Minibinder design against a bacterial tail terminator

The target is a tail terminator protein from bacteria, and the sequence used may be a single domain of it.

Target sequence: MTDLHDREAPDSEDFVVHWLAPLLRSATERETDDVLPFAVVQQISGDDDVDTGTAEDAIQVDWFDRARDGMEAAQRSKLTAREGHRRMLLLAHDLPAIEVSDGTTVGADYLTTTMKPTRMPYADEKIVRYVSRYRLGTSFVAAP

The binder is a helical minibinder of 87 residues.

Starting design: MSEESKKELEKLLKENPELLEIFEKVLKILKEGTEEEKEKYKEFPPPEKLVYRAIAEYEATGNDKALIIKIKWAVNLNKELKKEEEQ

A model of the two together, with the target as the first chain:
Amino acid sequence: MTDLHDREAPDSEDFVVHWLAPLLRSATERETDDVLPFAVVQQISGDDDVDTGTAEDAIQVDWFDRARDGMEAAQRSKLTAREGHRRMLLLAHDLPAIEVSDGTTVGADYLTTTMKPTRMPYADEKIVRYVSRYRLGTSFVAAP
Amino acid sequence: MSEESKKELEKLLKENPELLEIFEKVLKILKEGTEEEKEKYKEFPPPEKLVYRAIAEYEATGNDKALIIKIKWAVNLNKELKKEEEQ
Repeated sequence: MTDLHDREAPDSEDFVVHWLAPLLRSATERETDDVLPFAVVQQISGDDDVDTGTAEDAIQVDWFDRARDGMEAAQRSKLTAREGHRRMLLLAHDLPAIEVSDGTTVGADYLTTTMKPTRMPYADEKIVRYVSRYRLGTSFVAAP
Repeated sequence: MSEESKKELEKLLKENPELLEIFEKVLKILKEGTEEEKEKYKEFPPPEKLVYRAIAEYEATGNDKALIIKIKWAVNLNKELKKEEEQ
């Protein structure tokens, strides 16, 4: 029996940020002067199920890059997004448990891709944005 | 496990025989497996990992509703993997 007085849905954004950290800088917001390449992780919707103690979250990852390493911005950003997506597919394969910023350990129950990396418009012409989306299933964690 | 949850689980597994095979395999590993055998399952496909974790969690907590939803998730994962293989 899940005792929900002491349990809550995990922070899925922070979980994915921690997962991506070995690959590239990432956060839940990007500032203009942040070094590229960079990934922005956002939860764009989600459902908590208190009876089961589980959550299903829609996660968007924006991949940003610029011209570098002898490549134009579009080409370089496409590779960054493909590398990032590959890392996300490893999440789906490994289903890791990761200690996140608040000290809780979050485990992925599943991850599926709902949109593969797709180029999207961006205001700064020197930066190219790719977006991918995922559905992430998790279990409630102890509330601090 | 409640009788309602037992019926739902049985229906779900009966309707998904590949998942039933995974479920029975995982039960055997959890009941009779060596520590080495239990560690090796972590290298297997996501439906098996999820089923393993779901059953282990159920044995620790008794939360039969959580087990049911996670088996449903594993069914969906298995179907997605089969679609990818057929392409």

The site on the target takes in the strand residues Gly53 to Glu56, Asp109, Tyr110 and Gly137 to Ser139, the helical stretch Ala92 to Asp94, and loop residues including Thr2, Arg7, Thr52 and Leu95. The binder meets it mainly with its fourth and fifth helices. All structures, gains, losses and ties described here come from calculation, not from measurement. Each trial starts from, and is compared with, the best design so far, called the working design.

Trial 1. Changing binder Leu50 to His, in the fourth helix, is predicted to destabilize the complex. Leucine rests against target Asp109, whereas histidine lies against target Leu95 and hydrogen-bonds to the backbone of Ala92. Binder Asn76 also reaches target Tyr110. The new contacts apparently do not repay the loss of leucine's nonpolar fit, so Leu50 stays.

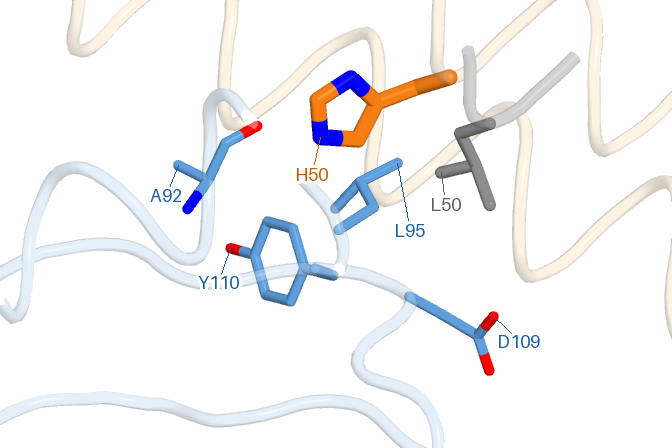
Binder Leu50 to His near target Ala92, Leu95, Asp109 and Tyr110, with the old side chain gray, the new one orange and target residues blue. Throughout, dashed lines are the polar contacts of just the one model drawn; the discussion ignores those that don't recur across predictions.

Trial 2. With binder Leu50 to Ala, predicted binding is weaker. Alanine only grazes target Leu95 and Asp109, giving up leucine's packing on the latter. Being nonpolar seems insufficient here without the length to reach the target. Leucine is retained.

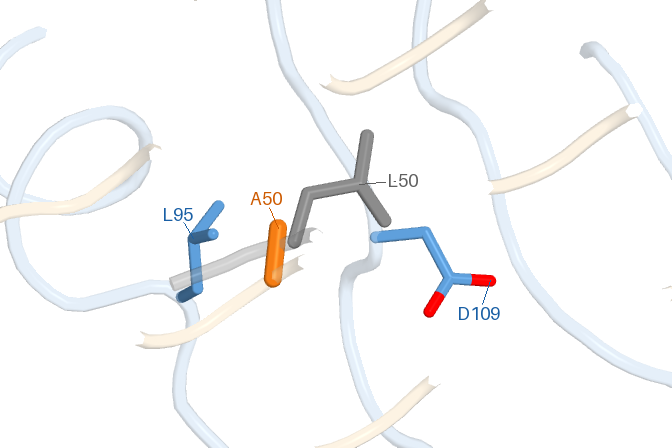
Binder Leu50 to Ala, with target Leu95 and Asp109.

Trial 3. Binder Ala60 to Lys and Ala66 to Gln are together computed to be favorable. Position 60, in the fourth helix, makes no lasting target contact before or after. In the fifth helix, Ala66 only brushes target Thr52, while glutamine packs against it and hydrogen-bonds to the backbone of Thr52 and Gly53. Binder Lys65 settles against Thr52 too. A long amide side chain suits exposed backbone, but neither substitution is tested alone, so the credit cannot be assigned. Both enter the working design.

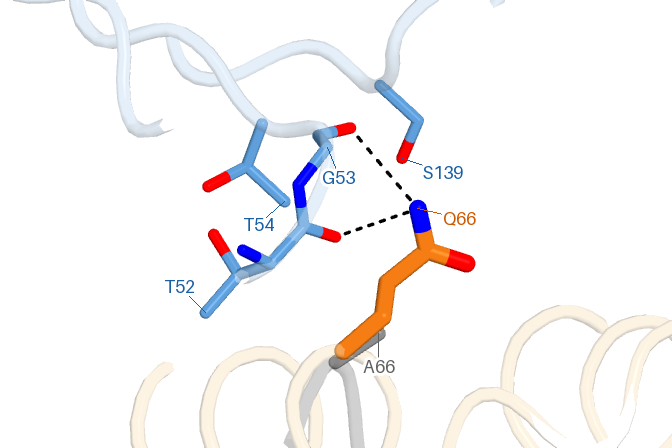
Binder Ala66 to Gln, with target Thr52, Gly53, Thr54 and Ser139.

Trial 4. Binder Leu77 to Ile, in the fifth helix, is predicted to stabilize the complex. Both side chains lie against target Tyr110, so the contacts do not explain the gain. Isoleucine branches closer to the backbone and may fit the aromatic ring more snugly. Ile77 is carried forward.

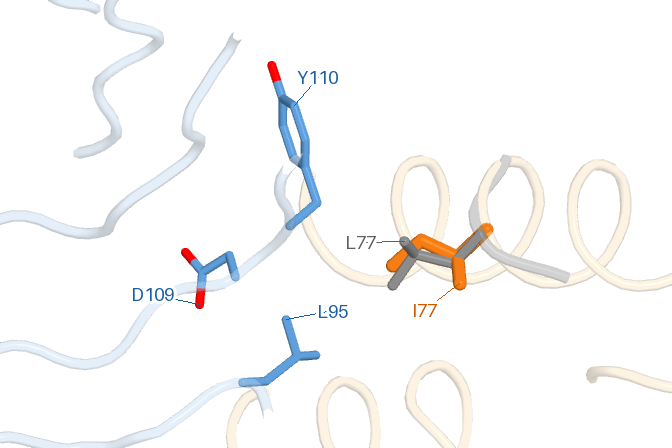
Binder Leu77 to Ile, with target Leu95, Asp109 and Tyr110.

Trial 5. Binder Ala56 to Val weakens predicted binding. Neither residue holds a contact with the target from this spot in the fourth helix, yet binder Trp73 loses its packing on target Glu56 and Gly137, and binder Ile77 leaves target Tyr110. The extra bulk may shift the neighboring fifth helix. Ala56 remains.

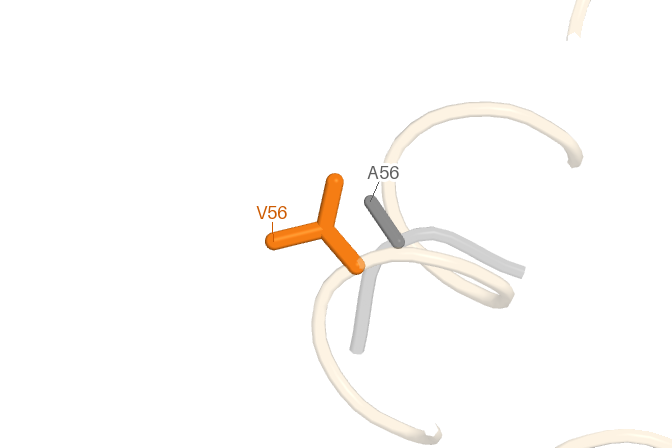
Binder Ala56 to Val, with no target residue near enough to draw.

Trial 6. Predicted binding is stronger after binder Ile69 to Thr, in the fifth helix. Threonine packs on target Thr52 as isoleucine does, and binder Asn63 regains a hydrogen bond to target Thr2 seen in the starting design. A smaller, partly polar residue that keeps isoleucine's branching may better suit this polar neighbor. The working design takes Thr69.

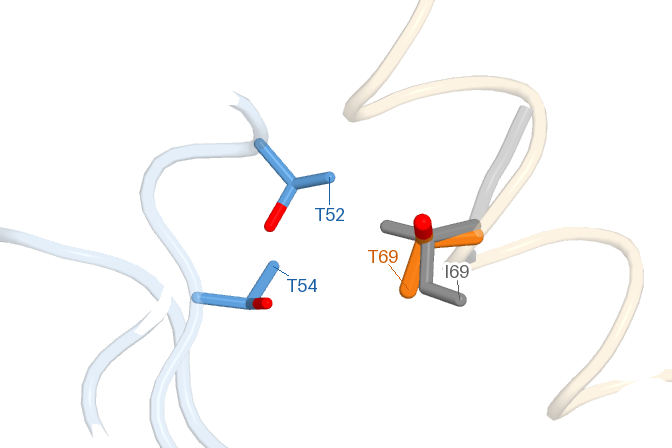
Binder Ile69 to Thr, with target Thr52 and Thr54.

Trial 7. The pairing of binder Pro46 to His with Ile77 to Tyr is computed to be unfavorable. Pro46, in the fourth helix, sits against target His93 and Leu95. Histidine keeps the Leu95 contact and forms a backbone-to-backbone hydrogen bond with His93, which binder Pro45 now touches. Tyr77 gives up isoleucine's packing on target Tyr110 and merely skims His93. That loss is a plausible cause, though the two effects cannot be separated. Neither substitution is kept.

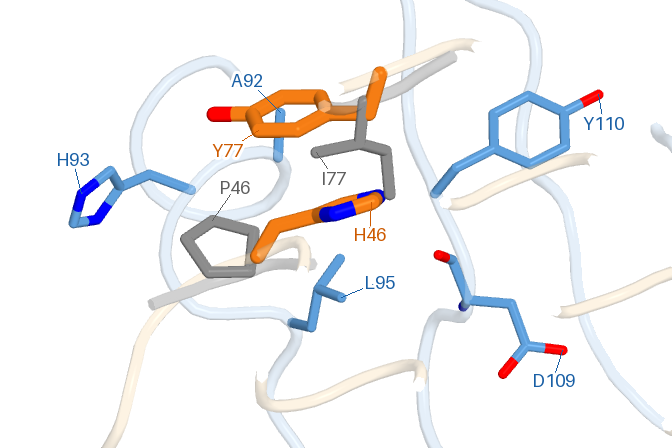
Binder Pro46 to His and Ile77 to Tyr, with target Ala92, His93, Leu95, Asp109 and Tyr110.

Trial 8. Binder Leu50 to Tyr combined with Trp73 to Gln is predicted to destabilize the complex greatly. The variant has no reliable bound position, so its contacts cannot be read. In the working design, Leu50 covers target Asp109, and Trp73, in the fifth helix, spreads across target Thr54, Glu56, Asp109, Tyr110 and Gly137. Glutamine is unlikely to replace that broad ring, and tyrosine may crowd position 50, so either could be responsible. Both are discarded.

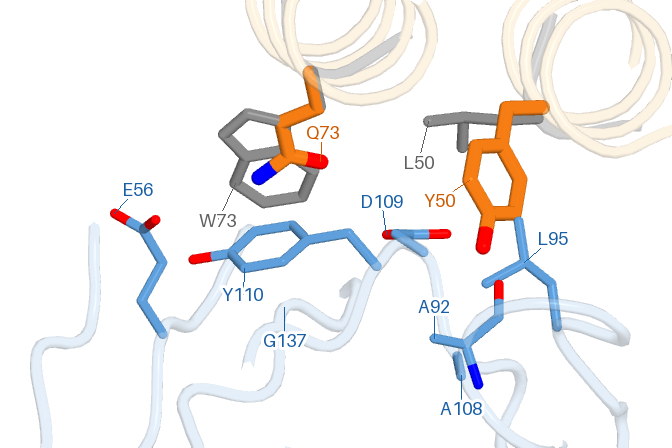
Binder Trp73 to Gln and Leu50 to Tyr laid onto the earlier design's pose, with target Glu56, Ala92, Leu95, Ala108, Asp109, Tyr110 and Gly137.

Trial 9. Binder Pro46 to Trp leaves predicted binding about the same. Like proline, tryptophan lies on target Leu95, and it hydrogen-bonds to the backbone of His93 and Asp109. Binder Pro45, Lys49 and Asn63 add contacts with target His93, Leu95 and Thr52, respectively. These additions may only offset the loss of proline's rigidity. Pro46 stays.

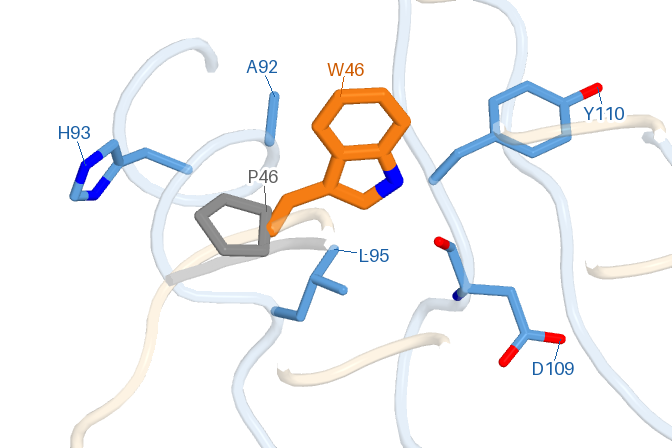
Binder Pro46 to Trp, with target Ala92, His93, Leu95, Asp109 and Tyr110.

Trial 10. Binder Asn78 to Gln, in the fifth helix, is computed to be roughly neutral. Neither amide engages the target persistently, which probably explains why the added length matters so little. The working design keeps Asn78.

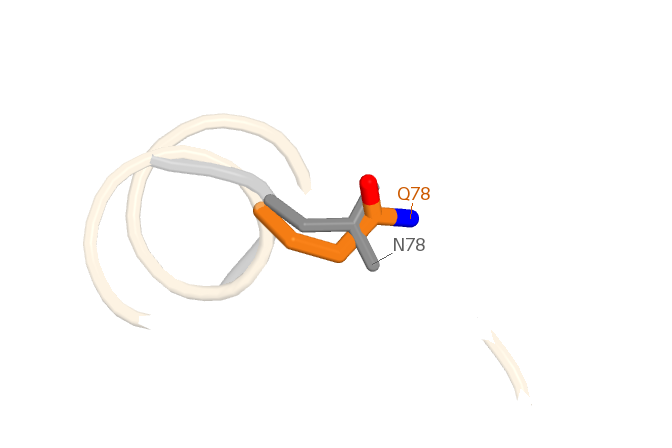
Binder Asn78 to Gln, with no target residue within drawing range.

Trial 11. Predicted binding is much weaker with binder Pro46 to Val. Valine touches the same target residues as proline, His93 and Leu95, while binder Asn63 trades its hydrogen bond to target Thr2 for one to the Thr52 backbone. These small changes do not account for so large a drop. Valine may lack both proline's backbone restraint and tryptophan's compensating bonds. It is not adopted.

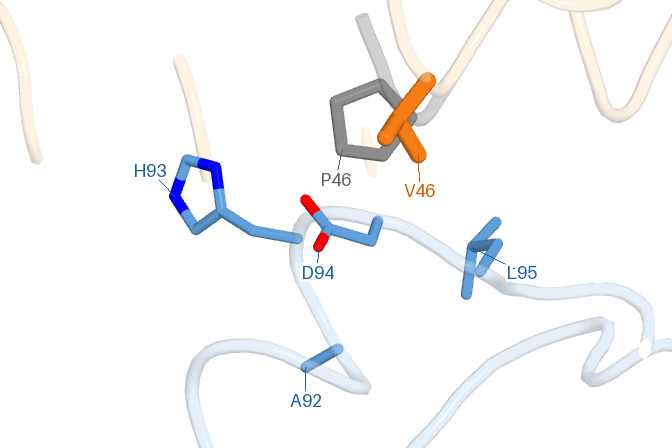
Binder Pro46 to Val, with target Ala92, His93, Asp94 and Leu95.

Trial 12. Binder Leu50 to Lys is computed to be highly unfavorable. Despite its positive charge, lysine forms no salt bridge with target Asp109, leucine's packing partner, and lies against target Leu95 instead. Binder Lys49 and Arg53 pick up target Asp94 and Gly107, but binder Pro46 loses target Leu95 and binder Asn63 loses target Thr2. Taken with histidine and alanine, this suggests that the position needs a medium-sized nonpolar side chain. Leu50 is kept.

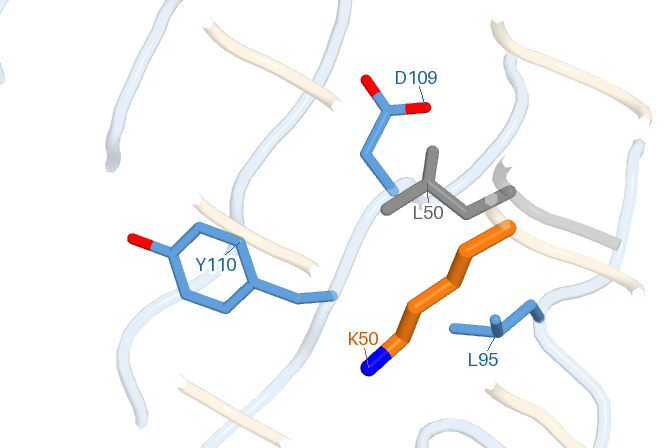
Binder Leu50 to Lys, with target Leu95, Asp109 and Tyr110.

Trial 13. Binder Thr69 to Asn is predicted to destabilize the complex severely. Both residues pack on target Thr52, so the contacts offer no explanation. Being smaller and more polar than isoleucine is evidently not enough, and threonine's branched shape and methyl group may matter. Thr69 remains.

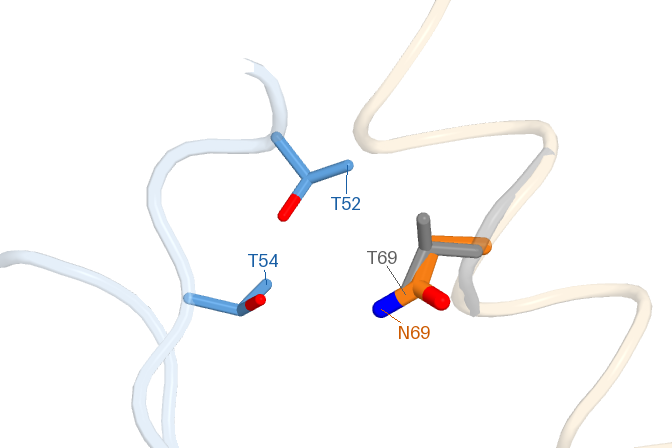
Binder Thr69 to Asn, with target Thr52 and Thr54.

Trial 14. Binder Arg53 to Met, in the fourth helix, makes little difference to predicted binding. Arginine hydrogen-bonds to the backbone of target Leu95 and Ala108, whereas methionine packs on Leu95. Binder Lys49 takes over from Pro46 against Leu95, binder Lys65 leaves target Thr52, and the salt bridge from binder Glu57 to target Arg7 disappears. Nonpolar packing seems able to stand in for the lost polar bonds. With no gain, Arg53 is retained.

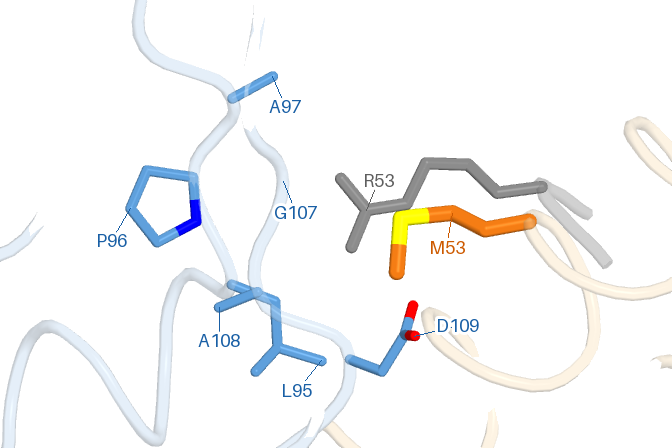
Binder Arg53 to Met, with target Leu95, Pro96, Ala97, Gly107, Ala108 and Asp109.

Trial 15. Binder Arg53 to Glu gives weaker predicted binding. Glutamate loses arginine's hydrogen bonds and puts a negative charge near target Asp109. Binder Lys49 gains a bond to the target Leu95 backbone, but binder Pro46 and Asn63 lose target Leu95 and Thr2. Since neutral methionine is tolerated, charge repulsion is the likelier cause. Arginine stays.

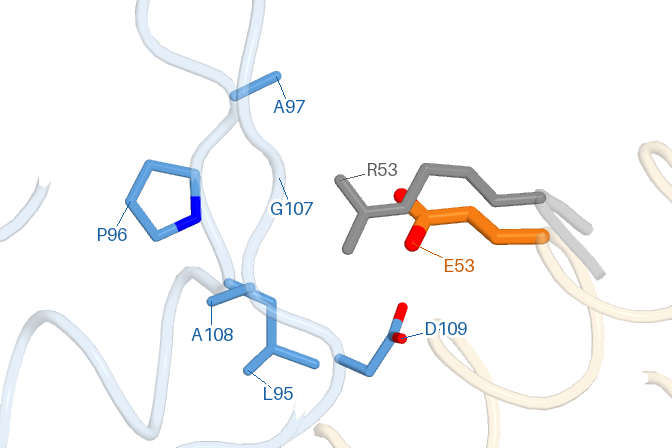
Binder Arg53 to Glu, with target Leu95, Pro96, Ala97, Gly107, Ala108 and Asp109.

Trial 16. Binder Pro46 to Glu is computed to be very unfavorable. Proline's packing on target His93 and Leu95 gives way to glancing contact with Ala92, Leu95 and Asp109. Binder Glu57 loses target Arg7 and ends up near the like-charged Asp109, and binder Lys65 leaves target Thr52. Binder Lys49 moves its backbone bond from target Asp94 to His93, and binder Leu50 meets target Tyr110. An acid probably suits this partly nonpolar, partly acidic patch poorly, and the binder shifts. Pro46 is kept.

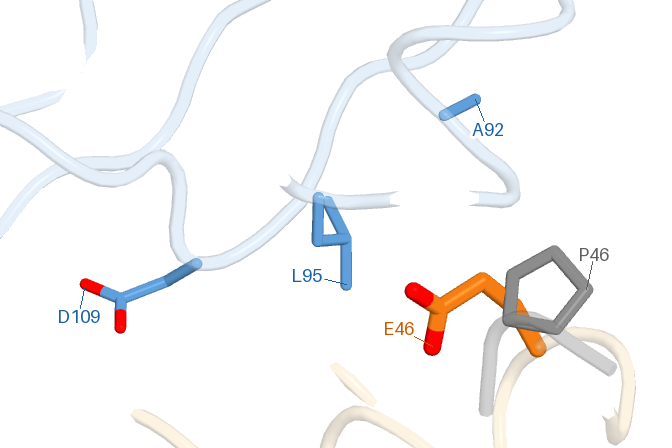
Binder Pro46 to Glu with the old binder laid onto the new pose, beside target Ala92, Leu95 and Asp109.

Trial 17. With binder Glu57 to Lys, in the fourth helix, predicted binding is far weaker. Glutamate forms a salt bridge with target Arg7, while the lysine variant has no dependable pose. The bridge also vanishes in trial 14 at no net cost, so repulsion from Arg7 may matter more than the lost attraction. Glu57 stays.

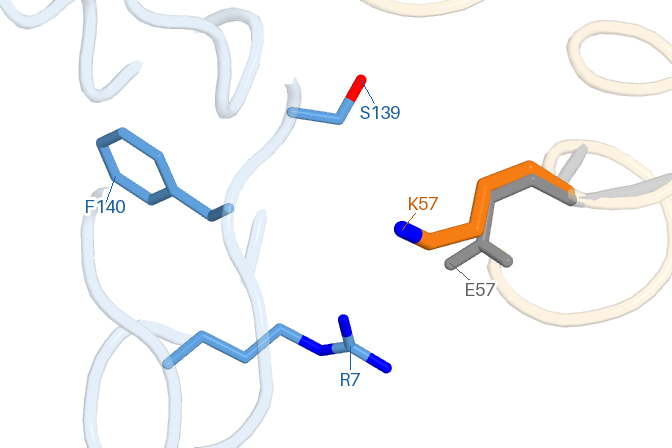
Binder Glu57 to Lys laid onto the earlier design's pose, with target Arg7, Ser139 and Phe140.

The best design overall comes from trial 6 and carries Ala60 to Lys, Ala66 to Gln, Ile69 to Thr and Leu77 to Ile. Its predicted binding is far stronger than that of the starting design, and its interface is modelled with confidence.

Final design: MSEESKKELEKLLKENPELLEIFEKVLKILKEGTEEEKEKYKEFPPPEKLVYRAIAEYEKTGNDKQLITKIKWAVNINKELKKEEEQ

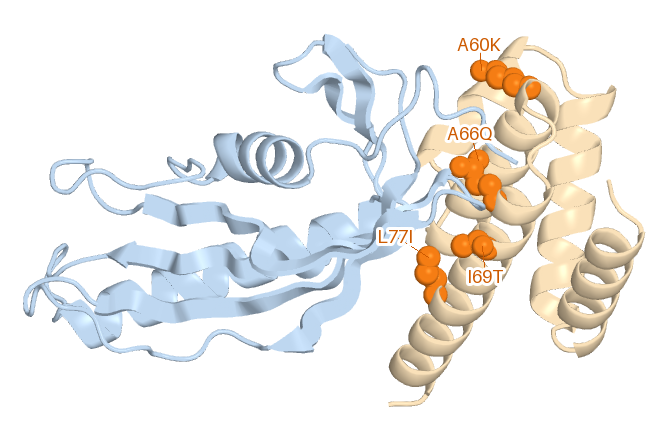
The whole final complex, with the target pale blue, the binder pale orange and the side chains that differ from the start as orange spheres.

On the binder's fifth helix, the predictions favor a broad aromatic Trp73 across the target's strands, although it is never changed alone, and a branched nonpolar Ile77 against target Tyr110. Target Thr52 is best met by a small, branched Thr69, with Gln66, introduced alongside Lys60, bonding to the nearby backbone. Binder Lys70, which is never varied, pairs with target Asp109 and hydrogen-bonds to Ser139.

On the fourth helix, the predictions favor proline or tryptophan at position 46 near target His93 and Leu95, leucine at 50 against target Asp109, arginine or methionine at 53, and glutamate at 57 facing target Arg7. They disfavor acids at 46 and 53, valine at 46, a shorter or polar residue at 50, valine's added bulk at 56, a positive charge at 57 and asparagine at 69. Matching shape and avoiding like charges appear to count for more than simply adding hydrogen bonds.